Interviewer: What is the starting design, and how does it sit?

Designer: It is a nanobody against the biotin carboxyl carrier protein of acetyl-CoA carboxylase from Alphaproteobacteria. Every structure and binding change here is a computational prediction, not an observation.

Interviewer: The target sequence is: MANKFDINSELVKKLADLLDETGLSEIEFESTGRRIRVARSIGGAVPAVTVASPASAAATPMSPVTSDAESSAEQRRGTPITSPMVGTIFLSPEPGAEPFIQVGDTISEGQTVMLIEAMKTYNPVRATKSGKVVQIFVEDSTPVEFDEELLLVE

The starting nanobody, numbered sequentially, is: QVQLQESGGGLVQAGGSLRLSCAASGNIGRILNSGWYRQAPGKEREFVAGINIRGGTDYADSVKGRFTISRDNAKNTVYLQMNSLKPEDTAVYYCAVKDIGGRDPGEPYGYWGQGTQVTVSS

Here is the predicted structure of the unmutated complex.
Amino acid sequence: MANKFDINSELVKKLADLLDETGLSEIEFESTGRRIRVARSIGGAVPAVTVASPASAAATPMSPVTSDAESSAEQRRGTPITSPMVGTIFLSPEPGAEPFIQVGDTISEGQTVMLIEAMKTYNPVRATKSGKVVQIFVEDSTPVEFDEELLLVE
Amino acid sequence: QVQLQESGGGLVQAGGSLRLSCAASGNIGRILNSGWYRQAPGKEREFVAGINIRGGTDYADSVKGRFTISRDNAKNTVYLQMNSLKPEDTAVYYCAVKDIGGRDPGEPYGYWGQGTQVTVSS
Repeated sequence: MANKFDINSELVKKLADLLDETGLSEIEFESTGRRIRVARSIGGAVPAVTVASPASAAATPMSPVTSDAESSAEQRRGTPITSPMVGTIFLSPEPGAEPFIQVGDTISEGQTVMLIEAMKTYNPVRATKSGKVVQIFVEDSTPVEFDEELLLVE
Repeated sequence: QVQLQESGGGLVQAGGSLRLSCAASGNIGRILNSGWYRQAPGKEREFVAGINIRGGTDYADSVKGRFTISRDNAKNTVYLQMNSLKPEDTAVYYCAVKDIGGRDPGEPYGYWGQGTQVTVSS
């Protein structure tokens, strides 16, 4: 039923257009006993790695990986090492030098795995756990946020 | 134990030059950041110059064009060449470094020297 109770359809359309136009993540309209919530993932561009799956857009605690085929543990196994601060990640100590680590390397807790630069100073990023590097999520010279996952250790 | 040994301070006339040195010794790893700070009596410590592991330099506006920071990685030594000195450059100058072993994220330096006095007379 068109919900005769509430709606100025023009208002709803205007709100929807505004949501789309302004890039807001959510707008809620409520009228007489009925509530309409329009929400979308704003993330701007879905992050390049977001795997166009619903899970990638999710901040919700839902099934995180849609491709957890035989066992999500296989793709999710291990402990991520995260960035201790906002800055720019470097995988090697100097331009042209060998990276600190590569996929397949075994690393020890406390071992420096990357550098992070902010305000022209460098800080080591250290492994919080010993193990084998399974995946590196970041590229050299790229910006990262606090707590952004940098690599996965198994 | 890491020690930072500063040298090169002293008394100089305005317009003169000094070169400060800071040698790091002891169980120090690869140096990521090196820098100089200064503190005049009754004032807060302020940044003077810094140099990082990738060769990037930064200077306080008050010293740009007059001071040059450099380093010698083989000697674990950082230098501050101070030219065209002014009376307002009078202060205790502190060396600071952070090596790859530093454990305080977000802190640019983990070791500090005891300071060397620079006095510029008018």

Designer: CDR1 and CDR2 gather around Y122, on a target strand, with CDR2 also reaching the target's F90 and S92–P95 loop. CDR3 hydrogen-bonds to the target's N123 and R126.

Interviewer: Does R30L make it bind better?

Designer: Yes, predicted binding goes up. Both side chains, in CDR1, rest against the target's P93, but leucine may suit that nonpolar ring better than charged arginine. This variant becomes the incumbent, the design each replacement is compared with.

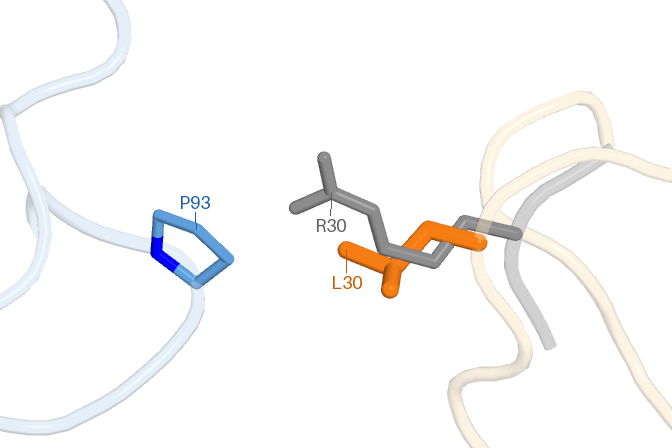
R30L beside target P93, with the old side chain gray, the new orange and target residues blue. Only one of the repeated predictions is pictured each time, with dashes for its possible hydrogen bonds; the text counts only contacts that most of the models share.

Interviewer: Does the R54Y variant lose affinity?

Designer: No, predicted affinity is preserved. In CDR2, tyrosine keeps arginine's packing on target F90, E94, P95 and Y122 and its hydrogen bond to the S92 backbone. It adds target P93, while binder I53 loses target E94, perhaps an even trade. The incumbent stays.

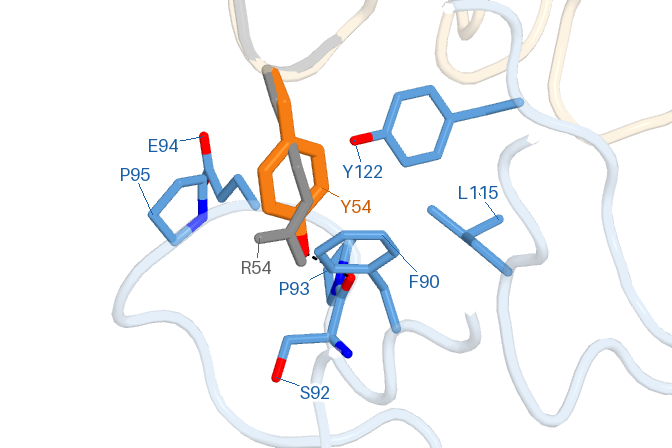
R54Y among target F90, S92–P95 and Y122.

Interviewer: Is L32N+I53P+G101E predicted to strengthen or weaken binding?

Designer: To weaken it greatly, leaving no reliable pose. Binder L32 normally covers target L115 and Y122–P124, and binder I53 covers target P93, E94 and Y122. Lost hydrophobic packing could explain it, though G101E also alters a backbone partner of target R126.

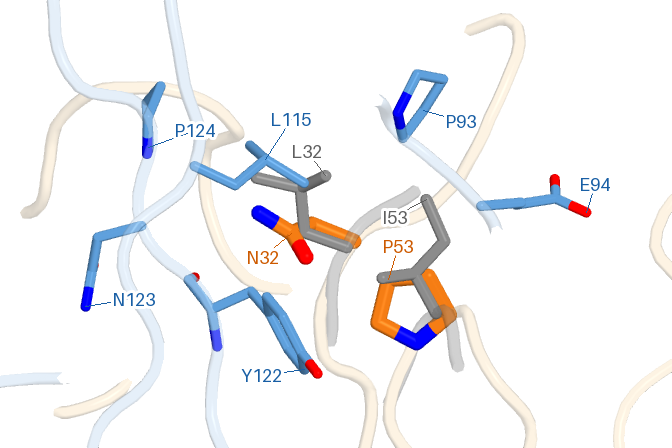
L32N and I53P laid onto the earlier pose, near target P93, L115 and Y122.

Interviewer: Would P105Q loosen the grip?

Designer: No, the modelled grip stays about the same. This CDR3 proline only grazes target N123. Glutamine packs against target P84 instead, without evident benefit, so it isn't kept.

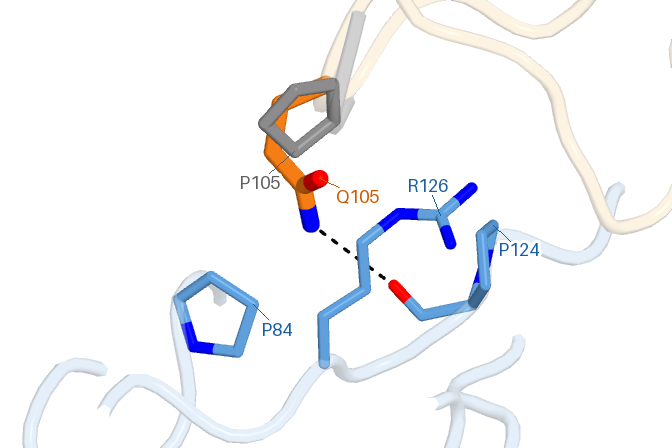
P105Q near target P84, P124 and R126, with the old binder laid onto the new pose.

Interviewer: Does R54F+P105Y bind better?

Designer: No, it is predicted to bind far worse. Phenylalanine packs like the earlier tyrosine but cannot hydrogen-bond to the target's S92 backbone. That may matter, although the bulky binder Y105, now against target P84, V125 and R126, could also be responsible.

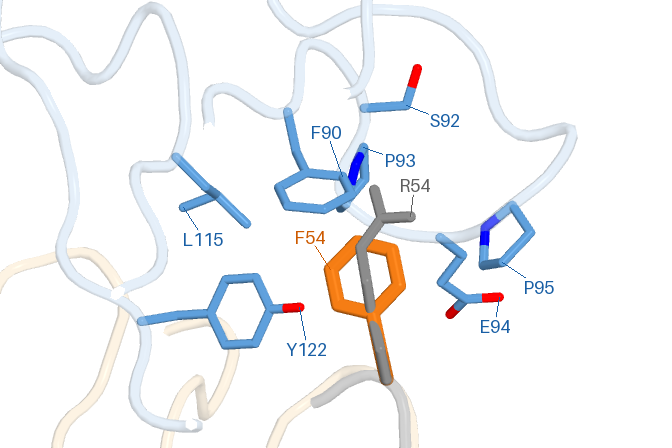
R54F among target F90, S92–P95 and Y122.

Interviewer: Does G102A+P105Q+E107V lose affinity?

Designer: No, computed affinity holds about level. Alanine preserves the backbone hydrogen bond to target R126, and valine, like glutamate, merely brushes target N123. Glutamine reaches target P84 and bonds to the P124 backbone, with no net gain. The incumbent stands.

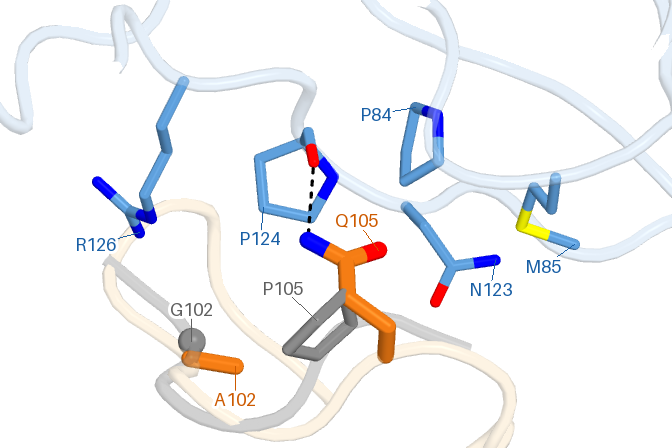
P105Q and G102A near target P84, P124 and R126.

Interviewer: Should T57P+G102N+G106L strengthen or weaken binding?

Designer: It is predicted to weaken it sharply. Binder T57 loses its backbone hydrogen bond to target K120, a plausible cause since proline lacks an amide hydrogen. Binder N102 still bonds to target R126, while binder L106 finds no lasting contact.

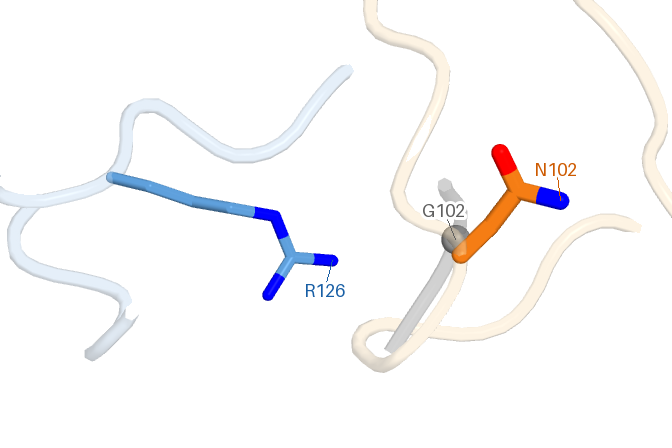
G102N beside target R126.

Interviewer: Would R103P+P105Q loosen the grip?

Designer: No, the predicted grip tightens, making this the incumbent. Contacts don't explain it: binder position 103 has no stable partner before or after, binder Q105 touches only lightly, and binder G101 loses its bond to target R126. Since P105Q alone is neutral, R103P probably helps, perhaps by stiffening CDR3 or removing positive charge near that target arginine.

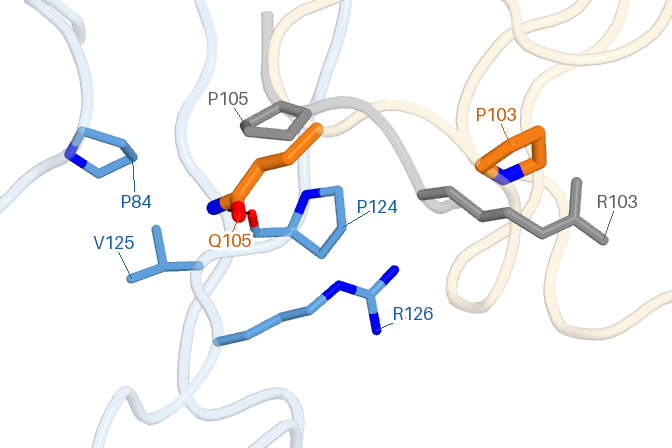
P105Q and R103P near target P84, P124 and R126.

Interviewer: Does L30I+L32Y+I53V improve binding?

Designer: No, predicted binding is far worse, with no dependable pose. Tyrosine may be too large for leucine's place against target L115, Y122 and N123, and valine may cover target P93 and Y122 less well. L30I alters only a glancing contact, but the effects aren't separable.

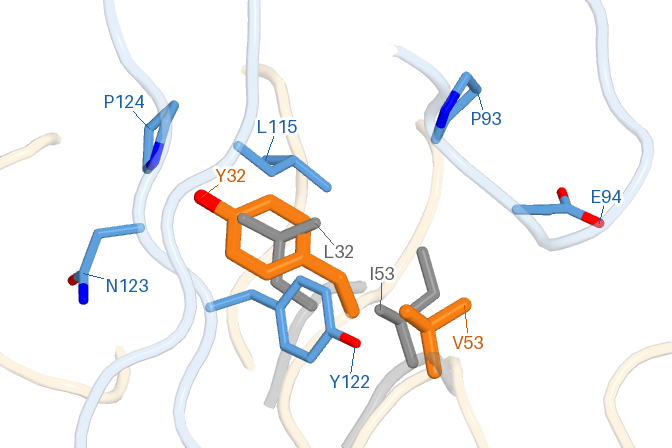
L32Y and I53V near target P93, L115 and Y122.

Interviewer: Does E107Y+P108L lose affinity?

Designer: Yes, much of the predicted affinity is lost, and the pose moves. Tyrosine reaches target M85 and binder D104 gains a salt bridge with target R126, but leucine abandons proline's packing on target T121. That proline may help seat CDR3.

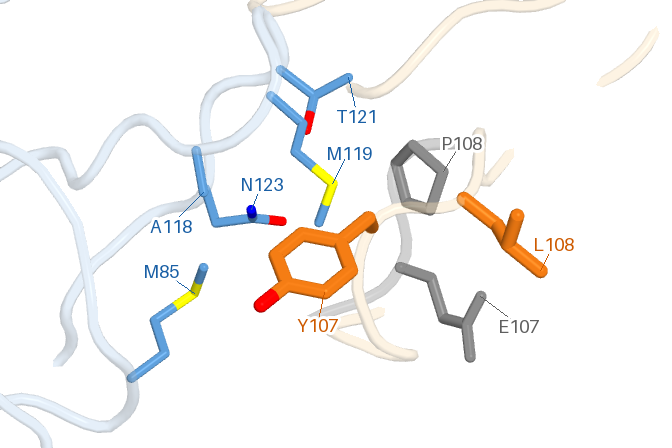
E107Y and P108L near target M85, T121 and N123.

Interviewer: Is R54Y+Q105S+G106L predicted to strengthen or weaken binding?

Designer: To strengthen it, and it becomes the incumbent. Binder L106 keeps glycine's backbone hydrogen bond to target N123 and adds packing on target P84 and M85. Tyrosine again adds target P93 and keeps the S92 bond, while serine just skims target N123. The leucine's hydrophobic contact is a tempting explanation, but it is absent in the earlier G106L variant, so context seems important and no replacement earns sole credit.

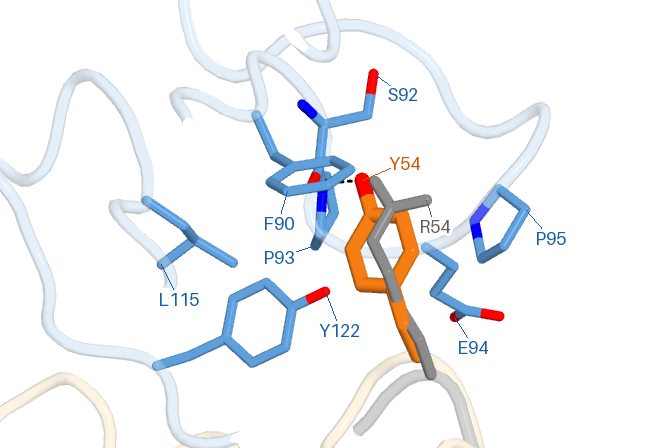
R54Y among target F90, S92–P95 and Y122.

Interviewer: Would N33D+T57S+G101A loosen the grip?

Designer: Yes, the modelled grip loosens drastically, and no pose is convincing. Binder N33 normally packs on target T121 and Y122 and hydrogen-bonds to the Y122 backbone. Aspartate would put charge there and remove a donor, though the replacements beside target K120 and R126 may contribute.

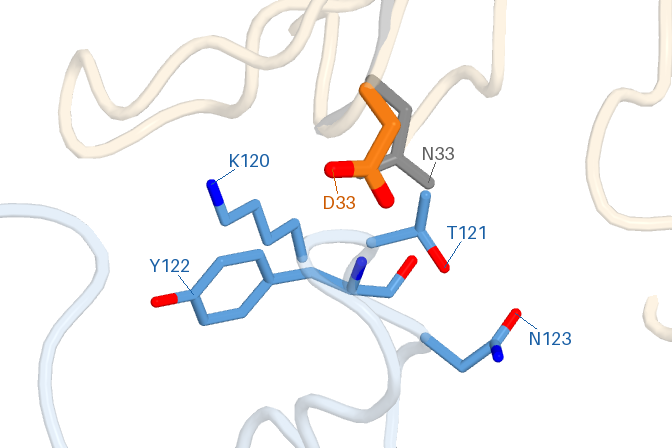
N33D laid onto the earlier pose, beside target T121 and Y122.

Interviewer: Does N52L+G102W bind better?

Designer: No, predicted binding falls steeply. Leucine packs on target K120 and Y122 but loses asparagine's hydrogen bond to the K120 backbone. Binder T57's bond to that lysine also goes, and binder L32 and N33 lose some packing. Tryptophan retains the backbone bond to target R126, so N52L is the likelier suspect.

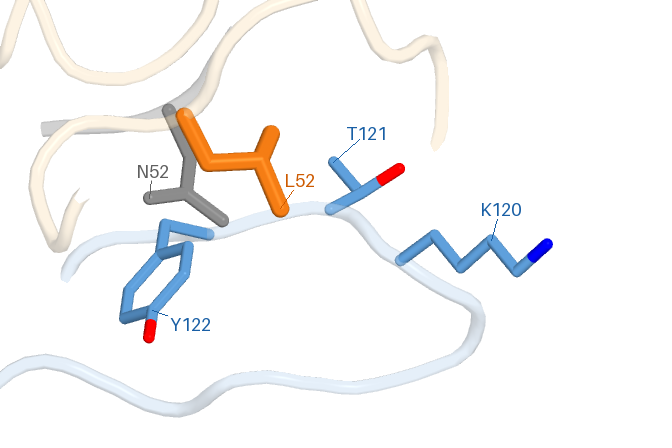
N52L beside target K120, T121 and Y122.

Interviewer: Does L32S+Y54S+L106P lose affinity?

Designer: Yes, the predicted loss is large, with no trustworthy pose. The serines strip bulk from both packing sites around target Y122, and proline cannot donate a backbone hydrogen bond to target N123. Any of these could be costly.

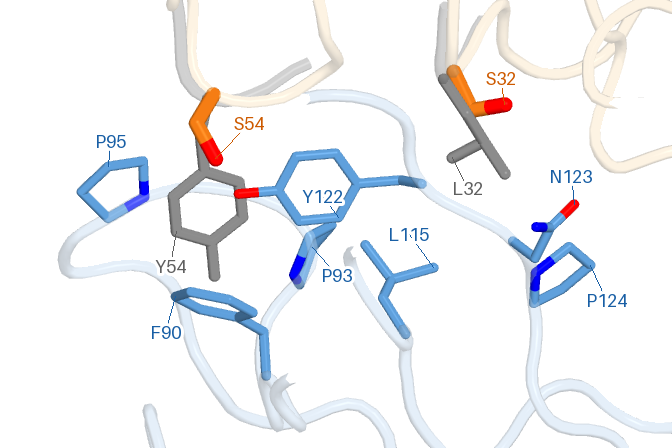
Y54S and L32S laid onto the earlier pose, near target F90, L115 and Y122.

Interviewer: Should I53M+Y54H+E107Q strengthen or weaken binding?

Designer: It is predicted to weaken it. Histidine hydrogen-bonds to target Y122 but gives up the target's S92–P95 loop, perhaps for lack of reach. Methionine adds target L115, glutamine remains peripheral, and binder L106 loses target M85.

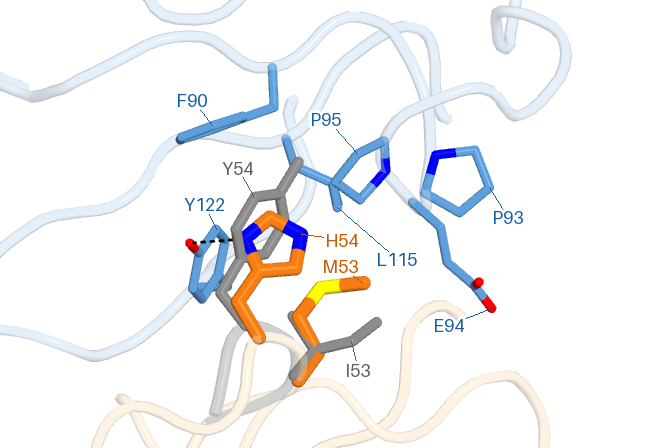
Y54H and I53M near target F90, L115 and Y122, with the old binder laid onto the new pose.

Interviewer: Would L30K+Y54P+D58N loosen the grip?

Designer: Yes, the computed grip loosens. Lysine gains a salt bridge with target E94, and asparagine still packs on target K120. But proline keeps only target Y122, and binder I53, T57 and L106 lose contacts too, which probably outweighs the new charge pair.

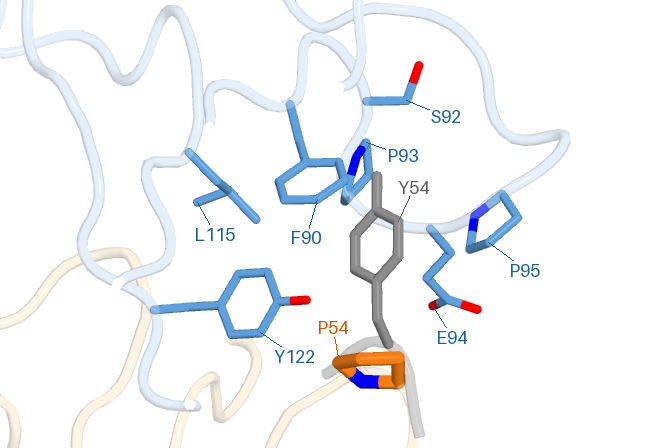
Y54P near target F90, S92–P95 and Y122.

Interviewer: Does L30E+I100K+S105T improve binding?

Designer: No, it is predicted to bind far worse, although contacts hardly change. Charge is a possible reason: the lysine lies against the target's F100 and T112 and near its positive R126, while the glutamate sits by its nonpolar P93.

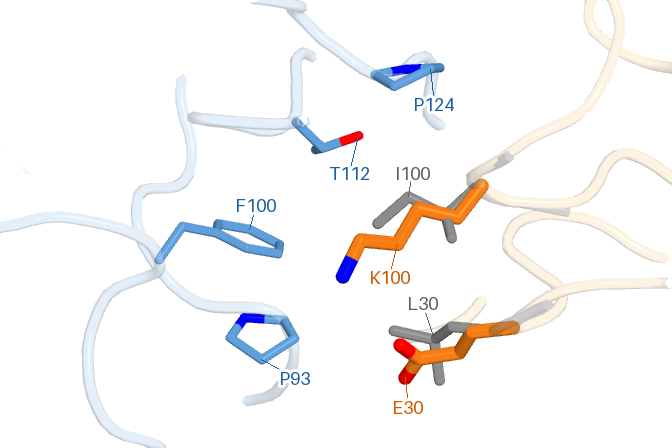
I100K and L30E near target P93, F100 and T112.

Interviewer: Does I53L lose affinity?

Designer: Yes, predicted affinity drops. Leucine keeps target P93 but loses Y122, despite extra packing from binder L30 and N52. The two side chains are isomers, so isoleucine's branching pattern seems to fit better.

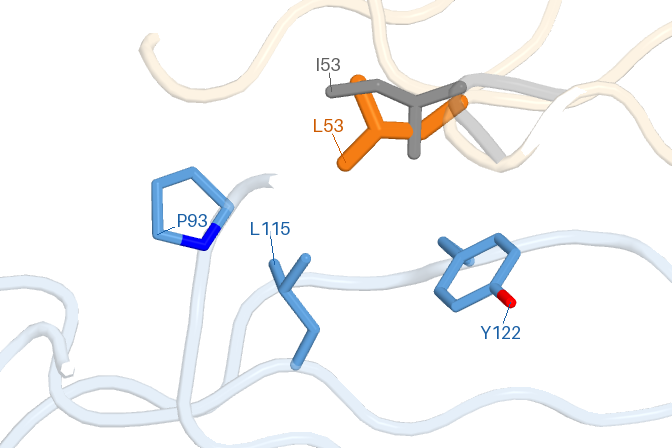
I53L near target P93, L115 and Y122, with the old binder laid onto the new pose.

Interviewer: Which design comes out best overall?

Designer: The one carrying R30L+R54Y+R103P+P105S+G106L. It is predicted to bind far better than the start, with a confidently modelled interface.

Its sequence is: QVQLQESGGGLVQAGGSLRLSCAASGNIGLILNSGWYRQAPGKEREFVAGINIYGGTDYADSVKGRFTISRDNAKNTVYLQMNSLKPEDTAVYYCAVKDIGGPDSLEPYGYWGQGTQVTVSS

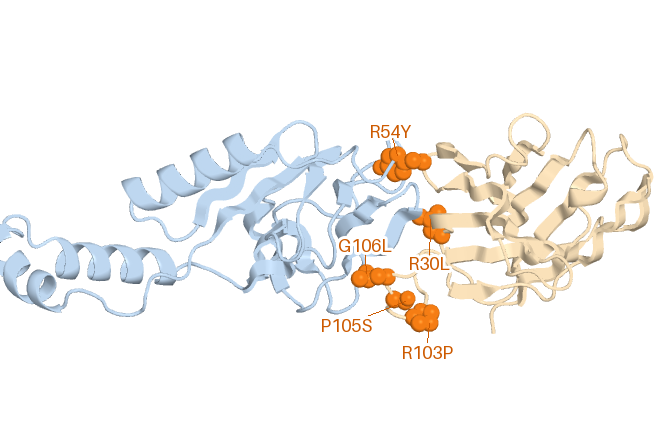
The final complex, with the target pale blue, the binder pale orange and side chains that differ from the start as orange spheres.

Interviewer: So what does this target want from a binder?

Designer: The predictions favor enclosing target Y122 with binder L32, I53 and Y54. Binder position 53 prefers isoleucine to leucine, and 54 does best with tyrosine or arginine, which both pack and hydrogen-bond to the target's S92 backbone. They also favor keeping binder N33, N52, T57 and K98 bonded along the target's K120–N123 stretch.

In CDR3, the favored design sets nonpolar I100 against target F100, L106 against target P84 and M85, and P108 against target T121, while its G102 backbone and D104 engage target R126. Leucine beats arginine at binder position 30, and proline probably does at 103.

The predictions discourage shrinking the main packing residues, charging nonpolar contacts and putting proline where the backbone donates a hydrogen bond, though those warnings come from combined replacements.